Designing a minibinder for a Pseudoalteromonas DUF4879 protein

This site on a DUF4879 domain-containing protein from Pseudoalteromonas poses a mixed chemical problem. Its strands and loops present aromatic and aliphatic side chains, which prefer burial, beside acidic ones, which need water or polar partners. A helical minibinder must accommodate both.

Target sequence: MAPATGITYFEFGLVRSQFGGDQTILAGDFSTGTNHGGSYLYVYAWQVGYGNPNNATMNGVSKSAALREARCGSDLHRCQAGETVTGWLYGWDFTGQSAGQVKASANSVASPFGYWSDSLYIN

Starting binder: MSEKLRRFLAENQLMYRQFVVIFMKAYLKANGGKLSSEQRKAIRAEAFEAFLEWARAYLKSKGQ

A model of the two together, with the target as the first chain:
């Protein structure tokens, strides 16, 4: 295996819910702007580099990642056999939550070491 | 920003991630492999501005 590289990118990228549908999250957005929630609410983050996700929190509720999908290439595509993993897609299931602040983080398991976090208000 | 620009940015998040990774690696190298959380926030903002500049130039070249 090639040497692992630590985290160089960790940000929320997608919110999925009954009321708001699928919404791609832009770096400049502090909030979804569009109402979410309903019978399901999932929040996703992209990570480039090797690290472990911490529990995410929303409205005081802490959840471990329900999805931890290894990704490959510079575009984080679904890996083919023999490809070296370059990052992850994480998903947290916050079904049952109404509007609120979601926070997530991860710690690098290789150089460059460090703590990476992101925050987003979901309407 | 315009809805057209916002939609284009959403469709091109791969490019934004590449800007962030490139900038982050350069700053890490320049700073001995360590960056504070404030430095990382500033670098993400810088990368986003570069991404935005790229997106606006691209759309302008397409008559948008």
């Amino acid at each position: 295996m090639a040497p692992a590289t630590g985290i160089t990118y960790f940000e929320f990228g997608l919110v999925r819910s009954q009321f708001g549908g699928d919404q791609t999250i832009l770096a400049g957005d502090f909030s979804t702007g569009t109402n979410h929630g309903g019978s399901y609410l999932y929040v996703y983050a992209w990570q480039v580099g090797y690290g472990n996700p911490n529990n995410a929190t929303m409205n005081g509720v802490s959840k471990s990642a329900a999805l931890r999908e290894a990704r490959c290439g510079s575009d984080l595509h679904r890996c083919q056999a023999g490809e070296t993993v370059t990052g992850w897609l994480y998903g947290w299931d916050f079904t049952g939550q109404s509007a609120g602040q979601v926070k997530a983080s991860a710690n690098s398991v290789a150089s460059p070491f460090g703590y990476w976090s992101d925050s987003l208000y979901i309407n | 920003m315009s809805e057209k620009l916002r939609r284009f940015l959403a469709e091109n998040q791969l490019m934004y991630r590449q800007f962030v990774v490139i900038f982050m690696k350069a700053y890490l190298k320049a700073n001995g492999g360590k960056l504070s959380s404030e430095q990382r926030k500033a670098i993400r903002a810088e990368a986003f501005e570069a991404f935005l500049e790229w997106a606006r130039a691209y759309l302008k070249s397409k008559g948008q």

All structures and binding outcomes here are computed rather than measured. Residues belong to the binder unless marked as the target's. Each variant is made from, and compared with, the working design, the best one so far.

Problem: How does R6Y, in helix 1, fare?

Solution: It is a predicted loss. R6 lies against target L26 and forms a salt bridge with target D29. The variant cannot be placed reliably, but tyrosine's lack of a positive charge is a plausible cause.

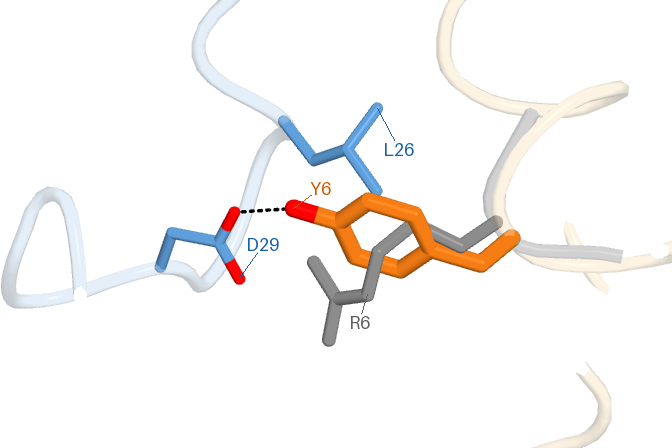
R6Y beside target L26 and D29, with the old side chain gray, the new one orange and target residues blue. Dashes in these pictures mark polar contacts in a single prediction; the description keeps to bonds found in a majority of the models.

Problem: What does L28P do in helix 2?

Solution: The calculation strongly disfavors it. L28 rests on target P112, and no dependable binding geometry emerges with proline. Lacking a backbone NH, proline probably disrupts the helix.

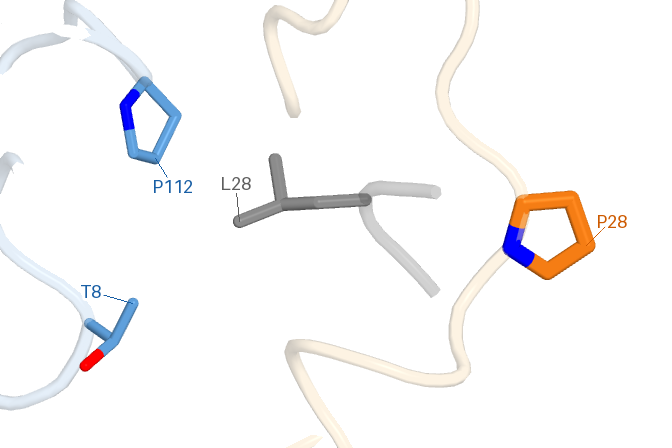
L28P overlaid on the earlier pose, near target T8 and P112.

Problem: V20I adds one carbon in helix 2. What follows?

Solution: A large predicted loss follows. V20 sits against target Y9, while isoleucine leaves the pose uncertain. There may be little spare room beside that ring.

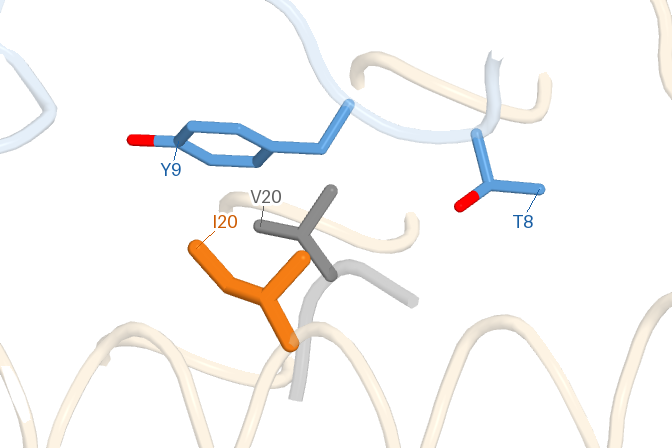
V20I with target T8 and Y9.

Problem: How does an aromatic ring in helix 1, L9F, compare?

Solution: It is strongly disfavored. L9 meets target L26, and the variant has no trustworthy pose. Phenylalanine is also hydrophobic, so size or shape is the likelier difficulty.

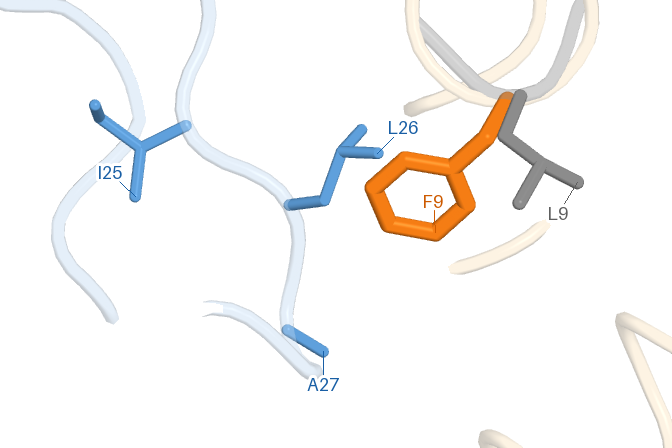
L9F overlaid on the earlier pose, beside target I25, L26 and A27.

Problem: What comes of R6E+Y16Q+F48S, one change per helix?

Solution: The predicted loss is large, with no reliable pose. R6E puts a negative charge where arginine pairs with target D29. The other changes remove rings: Y16 contacts target Y9 and A27 and hydrogen-bonds to target E11, while F48 covers target A27. Any of these could contribute.

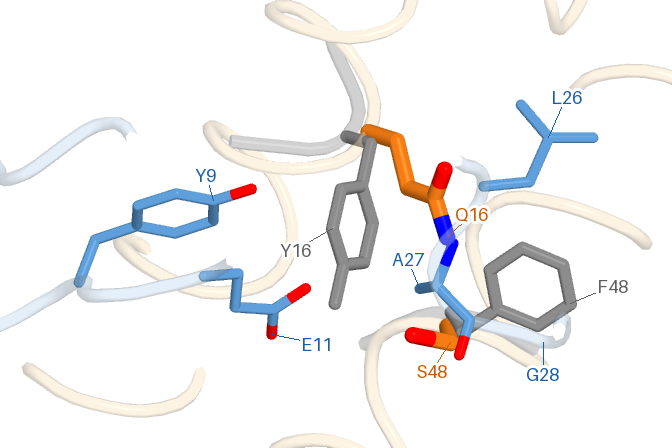
Y16Q+F48S overlaid on the earlier pose, near target Y9, E11 and A27.

Problem: What happens with R40Q in helix 3?

Solution: It brings a large predicted gain and enters the working design. Like arginine, glutamine hydrogen-bonds to the backbone of target Y115 and leans on target W116. Elsewhere, R44 gains a hydrogen bond to the backbone of target S117, R17 trades target W46 for target V48, and A10 leaves target T24. The shorter, neutral amide may let the binder settle better.

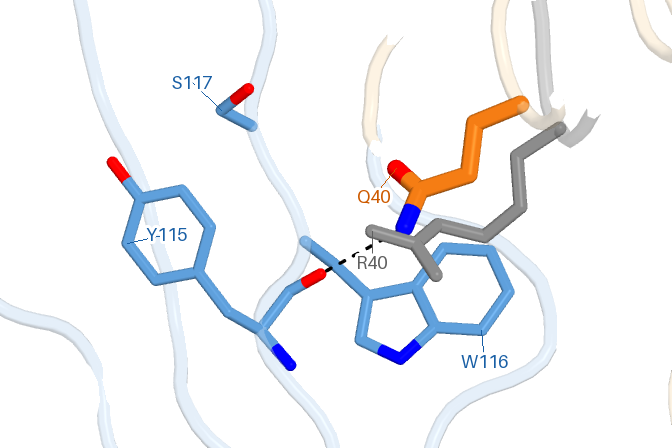
R40Q with target Y115, W116 and S117.

Problem: R17K exchanges basic residues in helix 2. What is the result?

Solution: The calculation disfavors it. Lysine keeps contact with target Y9 and L76, but swaps target V48 for target W46 and loses arginine's hydrogen bond to the backbone of target D75. It may bring a charge into hydrophobic surroundings without that compensation.

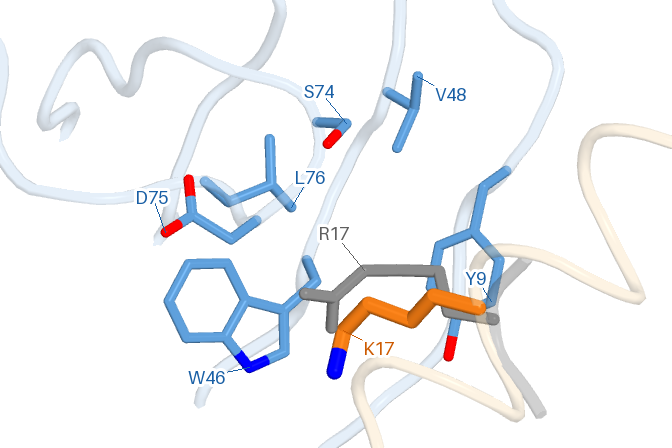
R17K among target Y9, W46, V48, D75 and L76.

Problem: How does R6N+M24D+Q40V compare?

Solution: It is heavily disfavored, and its placement is unresolved. The new side chains cannot reproduce R6's salt bridge to target D29 or Q40's hydrogen bond to target Y115. Aspartate also introduces charge where M24, in helix 2, nestles against target T8 and W116. These possible costs cannot be separated.

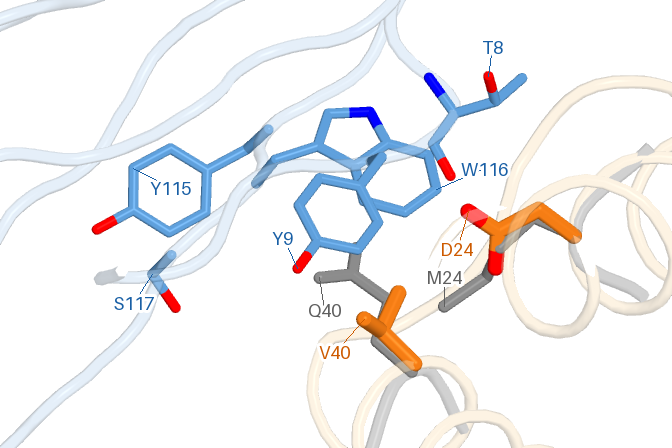
M24D+Q40V overlaid on the earlier pose, near target T8, Y115 and W116.

Problem: What does V20H do in helix 2?

Solution: It gives a large predicted loss and no convincing pose. A polar ring replaces the valine facing target Y9. Together with V20I, this suggests a size limit.

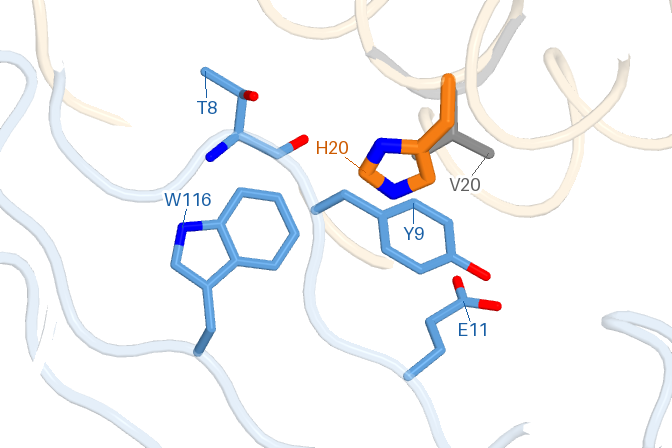
V20H with target T8, Y9, E11 and W116.

Problem: What follows from V21Y+G33W+Q40V?

Solution: The calculation strongly disfavors it, and the binder shifts. Y21, in helix 2, retains target V48 and reaches target S74 and T86. Loop residue 33 grazes target T5 and S111 instead of target P112 and F113. V40 contacts target T8, P112 and W116, but the hydrogen bond to target Y115 disappears, as does Y16's to target E11. The added packing apparently cannot offset these losses.

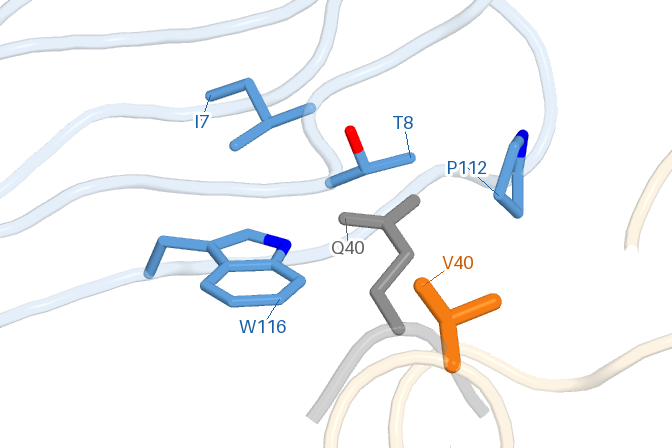
Q40V with the old binder overlaid on the new pose, near target T8, P112 and W116.

Problem: How does A10I+K25L+F48I, aliphatic in each helix, fare?

Solution: A large loss is predicted. I10 keeps alanine's contact with target L26, and L25 presses on target T8, which lysine only brushes. I48 retains target A27 but loses target G28. These modest differences do not explain so large an effect.

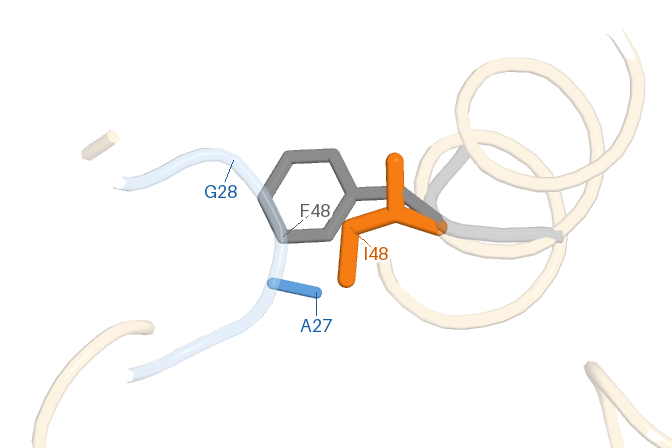
F48I with target A27 and G28.

Problem: What does L14K do in helix 2?

Solution: The prediction is about level, and the working design keeps leucine. L14 rests on target D75, which lysine merely skims. Q18 gains a hydrogen bond to target S74 while R17 loses its own to target D75, so these and other small rearrangements may cancel.

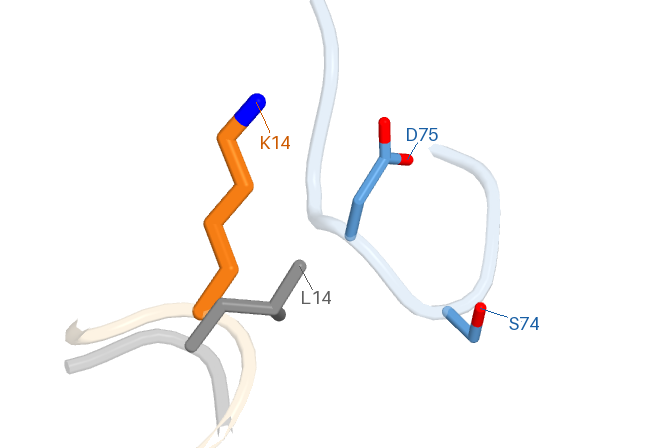
L14K with target S74 and D75.

Problem: What is the outcome of Y16F+R44I+F48W?

Solution: It is strongly disfavored, with no dependable pose. Y16F removes the hydroxyl that bonds to target E11. R44I, in helix 3, removes the charge that pairs with target E11 and D118, and F48W enlarges the ring over target A27 and G28. Leaving the acids without partners is a plausible, but not isolated, cause.

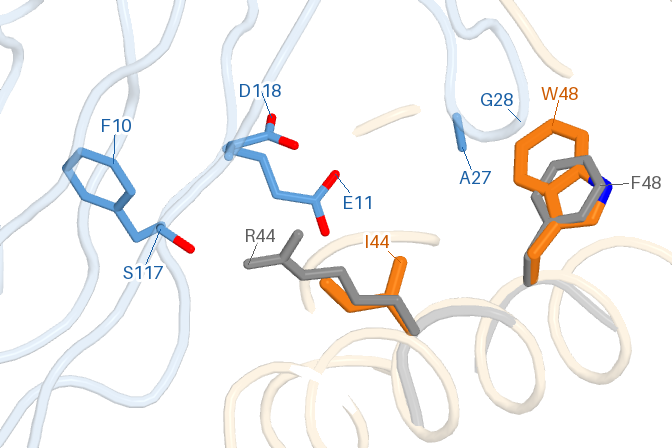
R44I+F48W overlaid on the earlier pose, near target E11, A27, G28 and D118.

Problem: How does R6P+Y16F+R17M compare?

Solution: The predicted loss is large and the geometry uncertain. The replaced side chains supply polar bonds to target D29, E11 and D75, respectively, which the new ones cannot match. Proline may also distort helix 1.

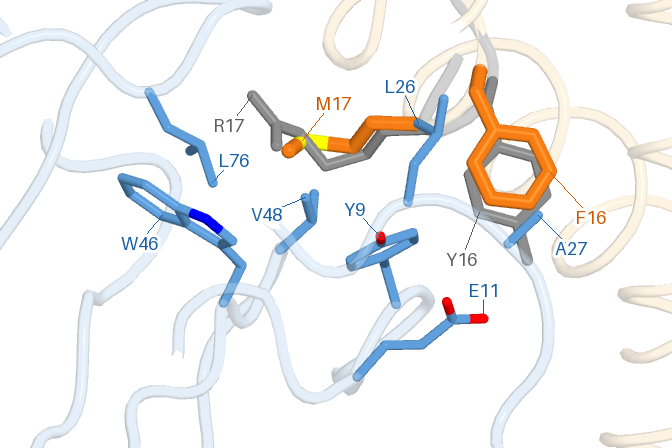
Y16F+R17M among target Y9, E11, W46, V48 and L76.

Problem: What comes of Y16H+M24F+G33F?

Solution: The calculation heavily disfavors it and cannot settle on a pose. Histidine may fall short of tyrosine's partner, target E11, and rigid F24 may fit target T8 and W116 less well than methionine. G33 hardly reaches target P112 and F113, but its loop may need glycine's flexibility.

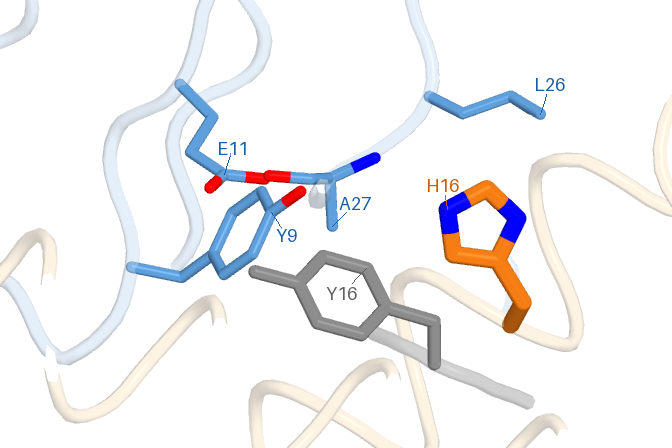
Y16H with target Y9, E11, L26 and A27.

Problem: What happens with M15L in helix 2?

Solution: It is a predicted gain and joins the working design. Neither side chain consistently touches the target, so contacts do not explain the result.

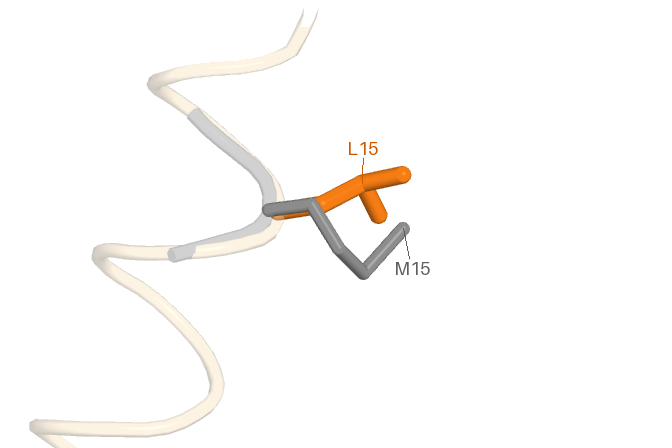
M15L, with no target residue close enough to draw.

Problem: How does L9A+R17I+V20A, across helices 1 and 2, fare?

Solution: It is favored and becomes the working design. A9 keeps target L26 but releases target A27, and A20 still meets target Y9. I17 gives up target V48 and the hydrogen bond to target D75, lying against target Y9, W46 and L76. Nearby, Q13 gains a hydrogen bond to the backbone of target G13. Smaller, nonpolar side chains may seat the helices better, though no single change can be credited.

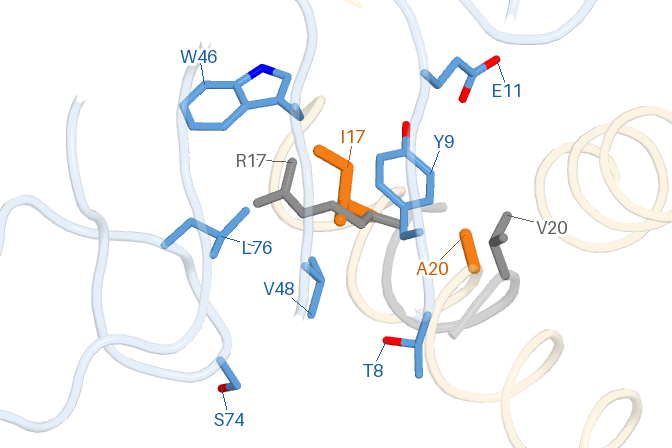
R17I+V20A among target Y9, W46, V48 and L76.

The best design overall carries L9A+M15L+R17I+V20A+R40Q, with a confidently modelled interface and a large predicted gain over the start.

Final sequence: MSEKLRRFAAENQLLYIQFAVIFMKAYLKANGGKLSSEQQKAIRAEAFEAFLEWARAYLKSKGQ

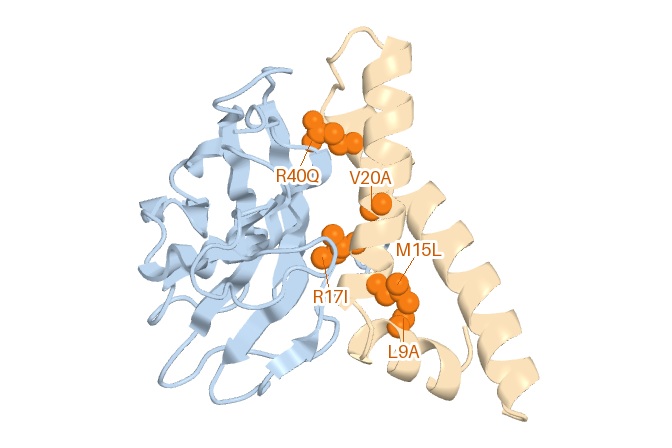
The final complex, with the target pale blue, the binder pale orange and side chains that differ from the start as orange spheres.

Against this target, the predictions favor a compact hydrophobic face on helix 2: I17, A20 and V21 over target Y9, W46, V48 and L76, with M24 and L28 against target W116. Small residues at 9 and 20 and isoleucine at 17 are supported as a set. F48 covers target L26 and A27, and leucine is favored over methionine at 15 without steady target contact.

Around that face, the predictions favor matched polar partners: R6 for target D29, Y16 for target E11, R44 for target E11 and D118, and glutamines at 13 and 40 for the target backbone. They disfavor extra bulk at 9 or 20, proline within helices, and combinations that strip partners from the target's acids.